Scientist: An arginine sits on a helix of our target, a lysozyme inhibitor LprI-like N-terminal domain-containing protein, beside a hydrophobic patch. The binder is a nanobody, and numbering runs sequentially along each chain.

The target: MKSTFVLALAIAAGTATPAVAQESPHLSAAFSACMGRAGNNTVQRNVCAQRESGAQDDRLNKAYQRVMRQLASDPAEKLALRDQERRWIAERDYSCKVNSDTVDSRCVVMKTAARADELESRVRF

The starting nanobody: QLQLVESGGGLVQAGGSMRLSCAASRNVSSYLLGWHRQAPGKQRELVAKIRSTITDYADSVKGRFTISRDNTKNTVYLQMNSLKVEDTAVYYCAAALFDDDPDYWGQGTQVTVSS

Co-folded model of the target and the binder:
Amino acid sequence: MKSTFVLALAIAAGTATPAVAQESPHLSAAFSACMGRAGNNTVQRNVCAQRESGAQDDRLNKAYQRVMRQLASDPAEKLALRDQERRWIAERDYSCKVNSDTVDSRCVVMKTAARADELESRVRF
Amino acid sequence: QLQLVESGGGLVQAGGSMRLSCAASRNVSSYLLGWHRQAPGKQRELVAKIRSTITDYADSVKGRFTISRDNTKNTVYLQMNSLKVEDTAVYYCAAALFDDDPDYWGQGTQVTVSS
């Protein structure tokens, strides 16, 4: 009985790192416009995030309800999805916490939009 | 995270009126918002809930209490009329995104109805 360890070789590239493909969450055009008007004004940028959080929450819940309808004949998967989303909302709040009483509103928007993208990818039209 | 802060509670005489407010720390337009109450020695019970414009009430408060919301202020209200001693309780604001089971709770406000 012997454990086999595989060592991953780290290759340091001295001049360039590989580009990592990143998927950005879909945010509303209204959010982009609001942020453009706000510029570097922190208060106005927070107002933009507060408005966008409402839109992204609505979008997420709509995607959740669509997936739940697709799972109508699968009660075990419906329950699993419900439990996943309740855990996800707690994880989002924890991840976006700045201190015990404060959250980063833009973090909330980004996490919510990313989750909505994930659930929408499971929706068949 | 979403914080809910109740206000407007206090002492009122039976037959009187009172309005509770609950301010949310961010946009709640997509949430089911509700008021629950817990009287001494009793379990917490739903009083009223609202999602969008659709409302529902406990039978014990129908016709006396009205839930409403102002999304521009991220605030939900409970107008309580024709108050009875039995309405004495701590009133809690609650919010749920996905279903009726609340994800967030306020700390509560005491309502005391004296005869």

Colleague: That is target Arg86, which pairs with aspartates in the binder's CDR3 loop, while CDR1 lies against target Asp57. Every structure here, and every gain or loss in binding, is a computed estimate rather than a measurement.

Scientist: Each design makes swaps in the running best binder. What is the expected outcome of Ser30Asn with Asp103Asn?

Colleague: Probably diminished binding, with no reliable pose predicted. Ser30 hydrogen-bonds to the backbone of target Gly54 and Asp58, and Asp103 pairs with target Arg86. Asparagine may be too bulky for serine's place.

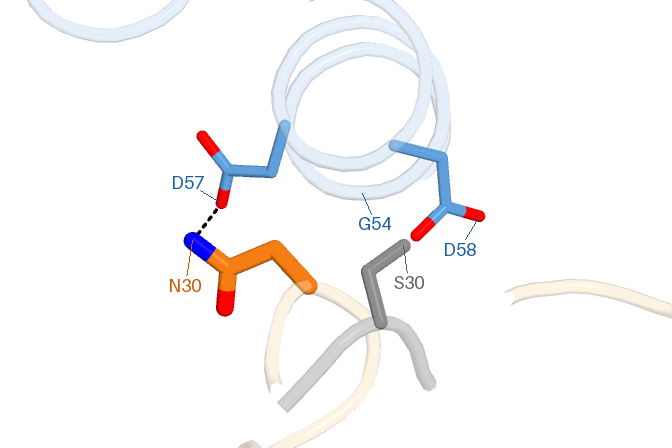
Ser30Asn by target Gly54, Asp57 and Asp58, with the old side chain gray, the new orange and the target blue. Each close-up shows one of several predicted models, with close polar atoms joined by dashes; the discussion ignores those that don't recur across predictions.

Scientist: Any binding penalty from Phe98Lys with Asp103Met?

Colleague: Yes, a large predicted penalty, and no convincing placement. Phe98 rests against target Leu60, Tyr64, Glu85, Trp88 and Ile89. Lysine would bring charge into that mostly greasy patch, and methionine cannot keep Asp103's salt bridge.

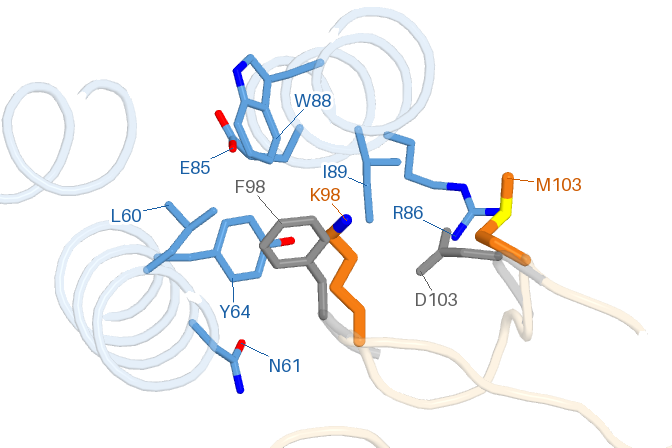
Phe98Lys and Asp103Met by target Leu60, Tyr64 and Arg86.

Scientist: In what direction, if any, would Pro102Ala with Asp103Asn move binding?

Colleague: Sharply upward in the prediction, making this the running best. Pro102 only grazes target Arg86, whereas Ala102 hydrogen-bonds to it through the backbone, perhaps because the loop is freer. Asn103 loses the salt bridge but stays against target Ile89, and binder Arg26 gains a bridge to target Asp93. Neither swap can take sole credit.

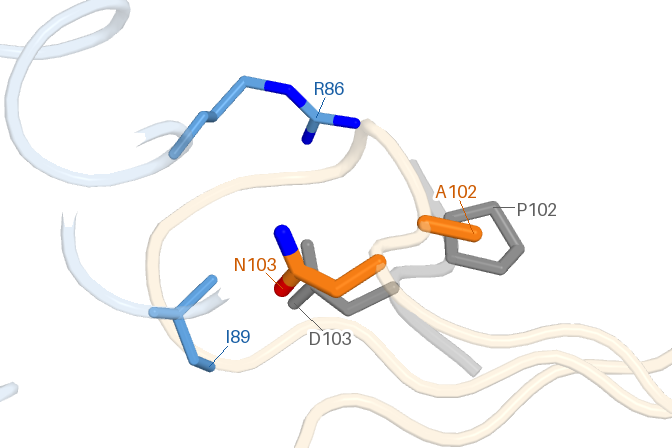
Pro102Ala and Asp103Asn by target Arg86 and Ile89.

Scientist: What should we expect from Ser52Gly with Phe98Val?

Colleague: Improved predicted binding, so both join the running best. Position 52 makes no lasting contact either way. Val98 gives up target Trp88 and Ile89, keeps Leu60, Tyr64 and Glu85, and adds a backbone hydrogen bond to Asn61. Binder Asn27 and Ser30 gain backbone bonds to target Gln50 and Asn61 respectively, and binder Asp99 regains a salt bridge to target Arg86. The smaller valine may let the loops settle closer.

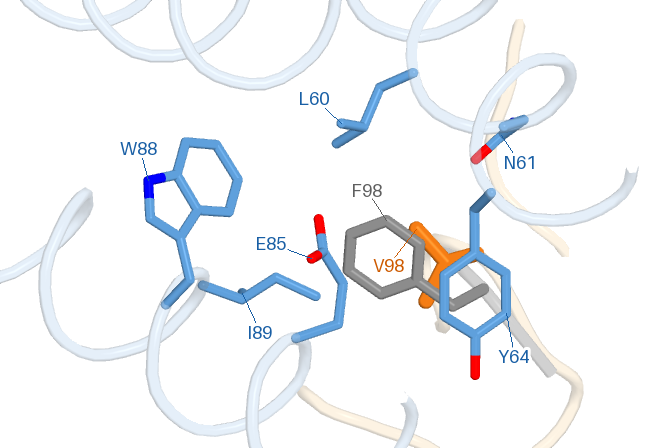
Phe98Val by target Leu60, Asn61 and Tyr64.

Scientist: Is there a penalty for Tyr31Asp with Asn103Asp?

Colleague: Yes, a heavy one is predicted, with no dependable pose. Tyr31 now hydrogen-bonds to target Arg92, and Asn103 touches target Ile89. Aspartate at 31 may fall short of that arginine and repel nearby target Asp57.

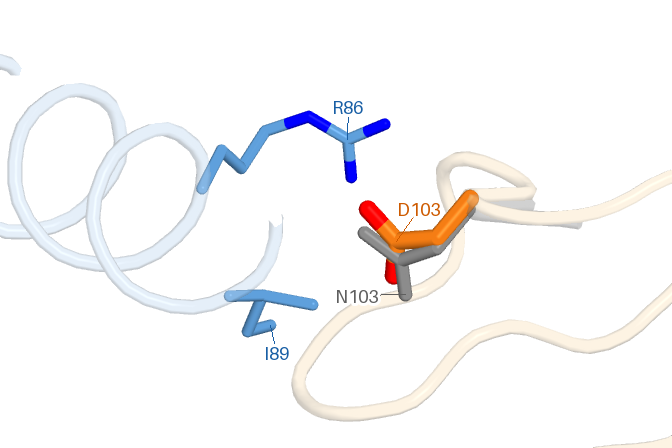
Asn103Asp by target Arg86 and Ile89.

Scientist: Which way would Leu97Asp with Val98Leu move binding?

Colleague: Steeply downward, and the modelled placement is uncertain. Leu97 lies against target Asp57, Leu60 and Ile89, where aspartate would face a like charge and nonpolar neighbours. Leucine might also crowd Val98's space.

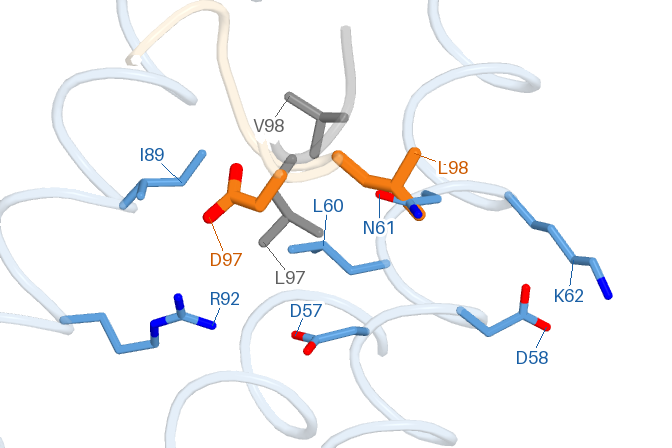
Leu97Asp and Val98Leu by target Asp57, Leu60 and Ile89.

Scientist: What is the likely outcome of Arg26Lys with Asn27Lys?

Colleague: Much weaker predicted binding, with no settled pose. Arg26 pairs with target Asp93, and Asn27 hydrogen-bonds with target Gln50. Lysines may miss those geometries while adding positive charge near target Arg92.

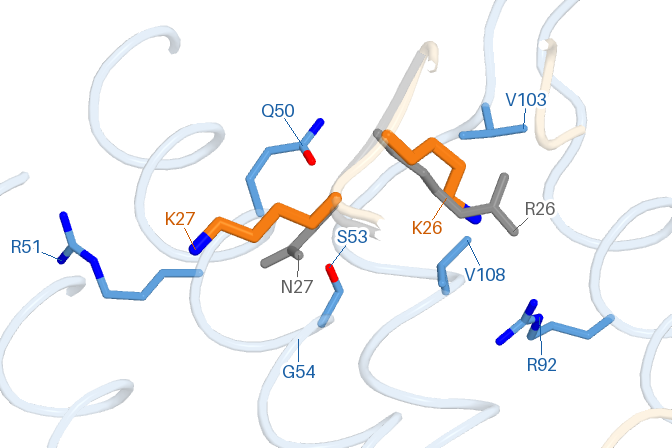
Arg26Lys and Asn27Lys by target Gln50 and Arg92.

Scientist: Any cost to Asn27Trp with Ser30Lys?

Colleague: Yes, a large computed cost, and no trustworthy pose. Asn27 and Ser30 both hydrogen-bond to the backbone of the target's helix, an approach that probably leaves little room for big side chains.

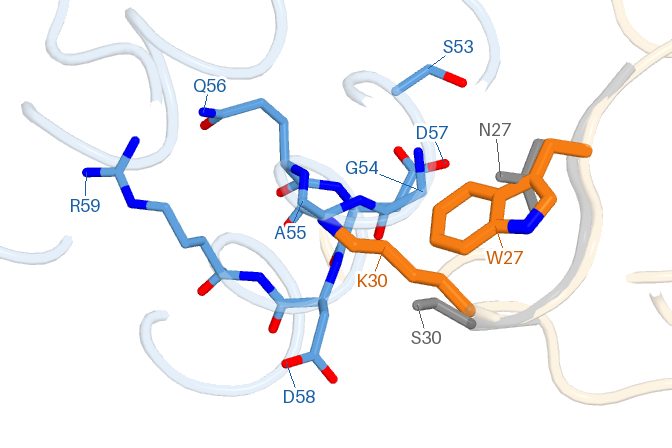
Asn27Trp and Ser30Lys by target Gly54, Asp57 and Asp58.

Scientist: Where would Val98Tyr with Ala102Glu take binding?

Colleague: Far downward in the prediction, with the pose unresolved. Tyrosine may overfill Val98's seat by target Leu60 and Tyr64. Glutamate looks suited to target Arg86, Ala102's partner, but its own effect cannot be separated.

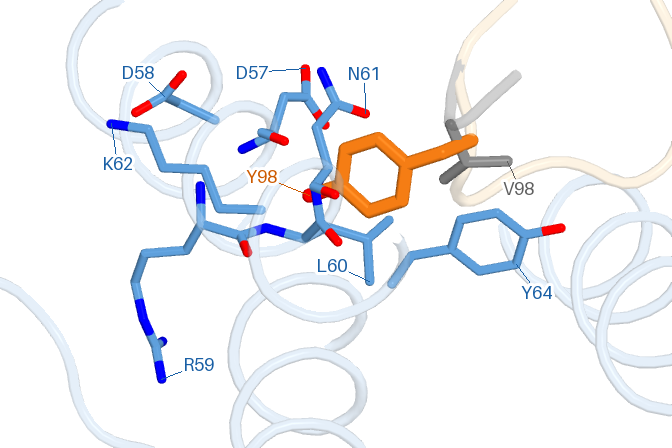
Val98Tyr by target Leu60, Asn61 and Tyr64.

Scientist: What is expected of Val98Phe with Asn103Asp?

Colleague: Greatly diminished predicted binding. Phe98 recovers target Trp88 and Ile89, and Asp103 bridges to target Arg86 again. Yet the backbone bonds gained at binder positions 27, 30 and 98 vanish, as does Asp99's bridge to that arginine. The wider network seems to outweigh the local gains.

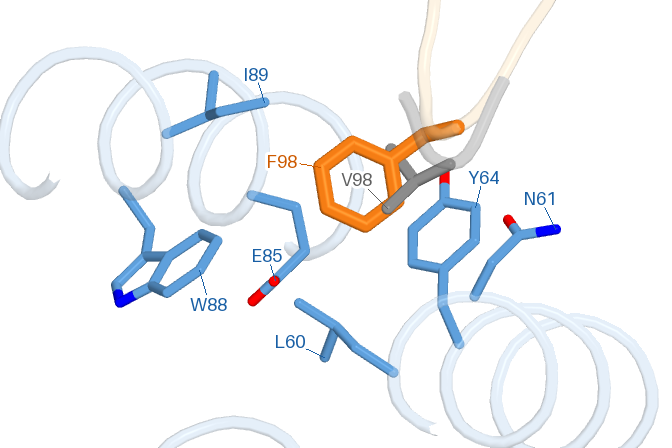
Val98Phe by target Asn61, Trp88 and Ile89.

Scientist: Any penalty from Arg51Trp with Tyr104Val?

Colleague: Yes, a severe predicted one. Tyr104 hydrogen-bonds to target Arg92 and Asp93, while valine holds nothing steadily. Arg51 only brushes target Asn61, but Trp51 meets target His26, Asp117, Glu120 and Ser121 as the binder relocates. New contacts need not mean a better design.

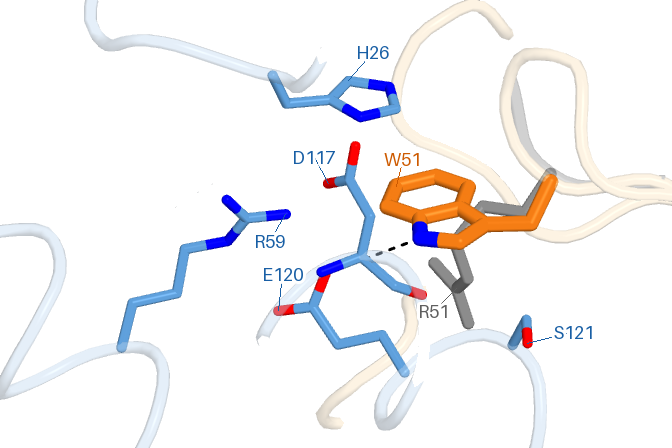
Arg51Trp by target His26, Asp117 and Glu120.

Scientist: In what direction would Arg51Gly with Asn103Ser move binding?

Colleague: Strongly downward, in a different modelled pose. Gly51 has no stable partner, and position 103 trades target Ile89 for Phe125. Arg51's marginal contact does little to explain the shift.

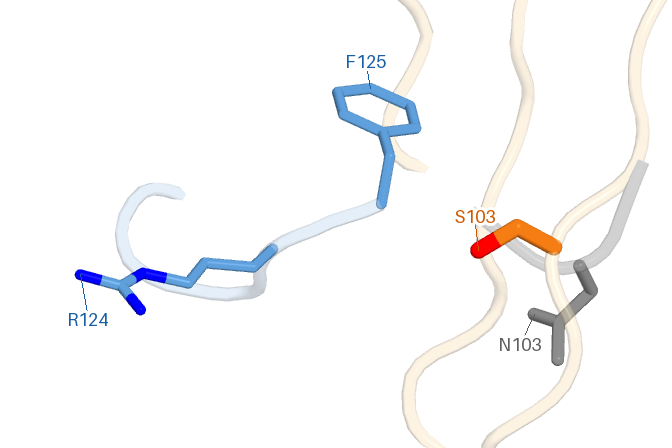
Asn103Ser by target Arg124 and Phe125.

Scientist: What outcome is likely for Val98Thr with Tyr104Gln?

Colleague: Much poorer predicted binding, without a clear pose. Threonine keeps valine's shape but brings a hydroxyl toward target Leu60, and glutamine may not reach Tyr104's partners, target Arg92 and Asp93.

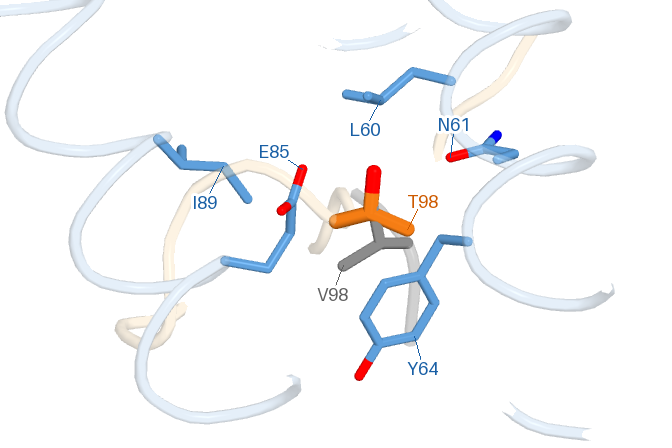
Val98Thr by target Leu60, Tyr64 and Glu85.

Scientist: Does Asn27Leu with Asn103Ala carry a penalty?

Colleague: Yes, a big one is computed, and placement is unreliable. Leucine cannot make Asn27's side-chain hydrogen bond to target Gln50, and alanine offers less surface to target Ile89. Either could contribute.

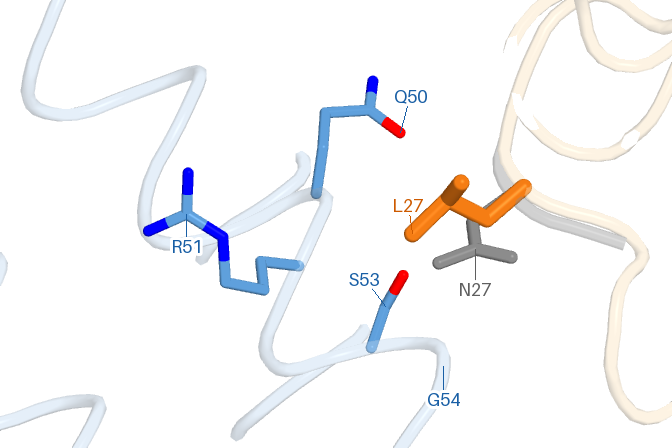
Asn27Leu by target Gln50 and Gly54.

Scientist: Which way does binding go with Leu97Asn and Asp99Tyr?

Colleague: Far downward, and the predicted pose changes. Position 97 leaves its mostly hydrophobic seat and merely skims target Arg66. Position 99 trades salt bridges with target Arg82 and Arg86 for contact with Arg59 and Lys62, apparently a poor exchange.

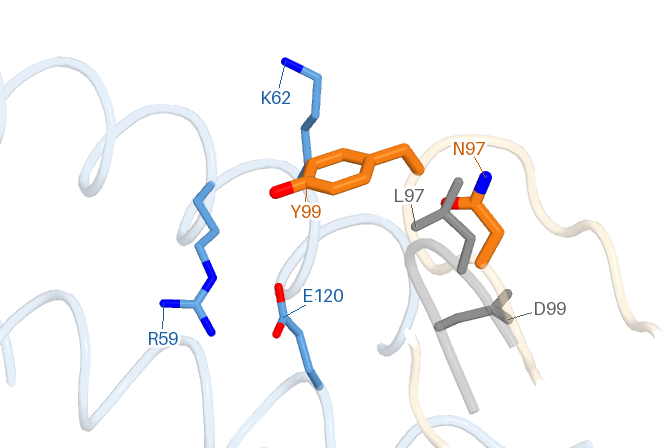
Leu97Asn and Asp99Tyr by target Arg59 and Lys62.

Scientist: What is the expected result of Ser29Ala with Ser30Thr?

Colleague: Much diminished predicted binding. Position 29 loses a faint touch on target Gly54, and Thr30 rests on target Asp58 without serine's hydrogen bonds. Binder Asn27 and Val98 lose bonds to target Gln50 and Asn61, despite gains elsewhere at target Asp57 and Ile89. Threonine's extra methyl may displace the loop.

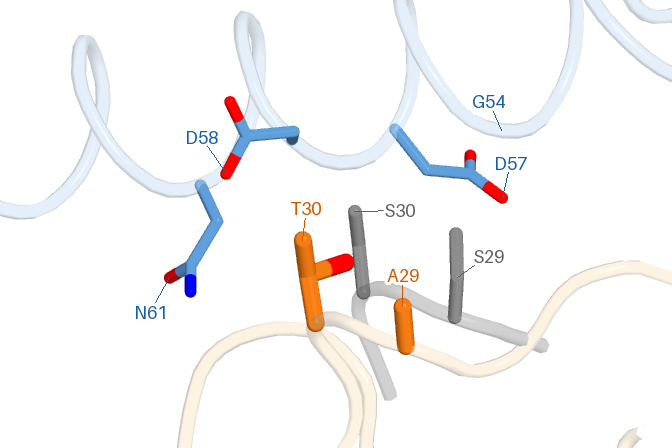
Ser29Ala and Ser30Thr by target Gly54, Asp58 and Asn61.

Scientist: Any binding cost from Arg26Asn with Ala102Lys?

Colleague: Yes, a steep predicted cost, with no credible pose. Asparagine cannot keep Arg26's salt bridge to target Asp93, and lysine may repel target Arg86, which Ala102's backbone holds.

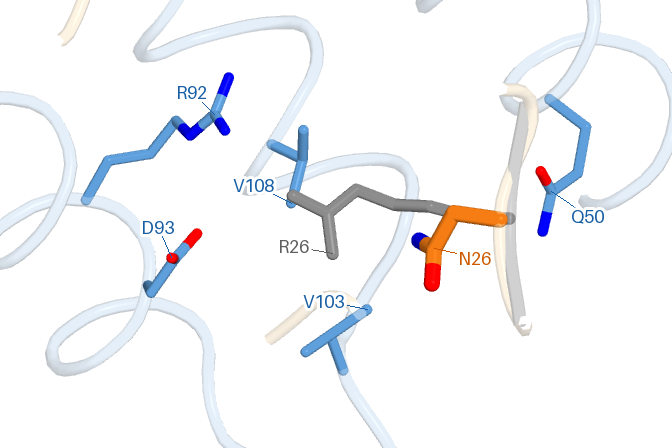
Arg26Asn by target Arg92 and Asp93.

Scientist: How would Leu97Val with Asp99Ser move binding?

Colleague: Sharply downward, into another modelled pose where neither keeps a contact. Valine may be too short to span target Leu60 and Ile89, and serine lacks the charge for target Arg82 and Arg86.

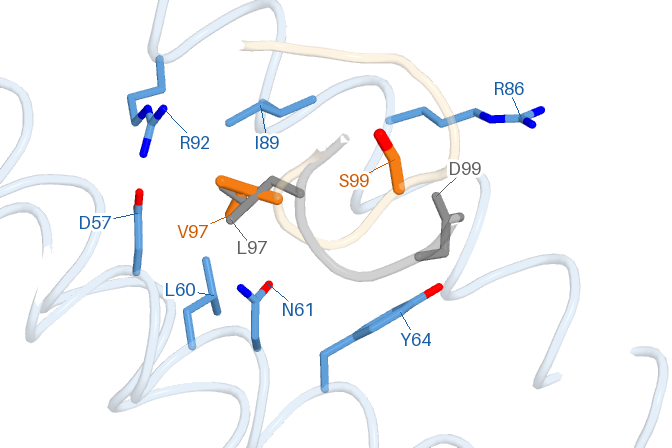
Leu97Val and Asp99Ser by target Leu60, Arg86 and Ile89.

Scientist: Which design is best overall?

Colleague: The one carrying Ser52Gly, Phe98Val, Pro102Ala and Asp103Asn. Its predicted binding is far better than the start's, with moderate confidence in the interface.

Its sequence: QLQLVESGGGLVQAGGSMRLSCAASRNVSSYLLGWHRQAPGKQRELVAKIRGTITDYADSVKGRFTISRDNTKNTVYLQMNSLKVEDTAVYYCAAALVDDDANYWGQGTQVTVSS

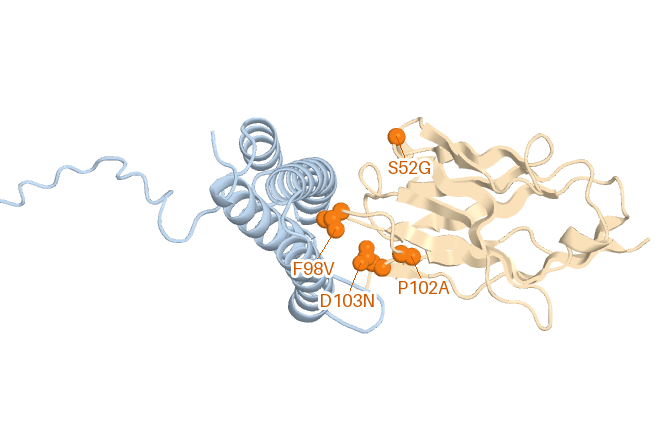
The final complex, target pale blue and binder pale orange, with changed side chains as orange spheres.

Scientist: So what does this target want from a binder?

Colleague: The predictions favor a compact hydrophobic centre, binder Leu97 and Val98, over target Leu60, Tyr64 and Ile89. Beside it, they favor acidic binder Asp99 and Asp101 for target Arg82 and Arg86, followed in the binder by small Ala102, neutral Asn103 and a hydrogen-bonding Tyr104. In CDR1, they favor Arg26 for target Asp93, Tyr31 for target Arg92, and small polar Asn27 and Ser30 against the helix backbone.

Since the swaps come in pairs, these preferences are inferences. They argue against bulk at binder positions 27 and 30, polarity at 97 and 98, a large side chain at 98, and giving up the charge at 99 or the tyrosine at 104.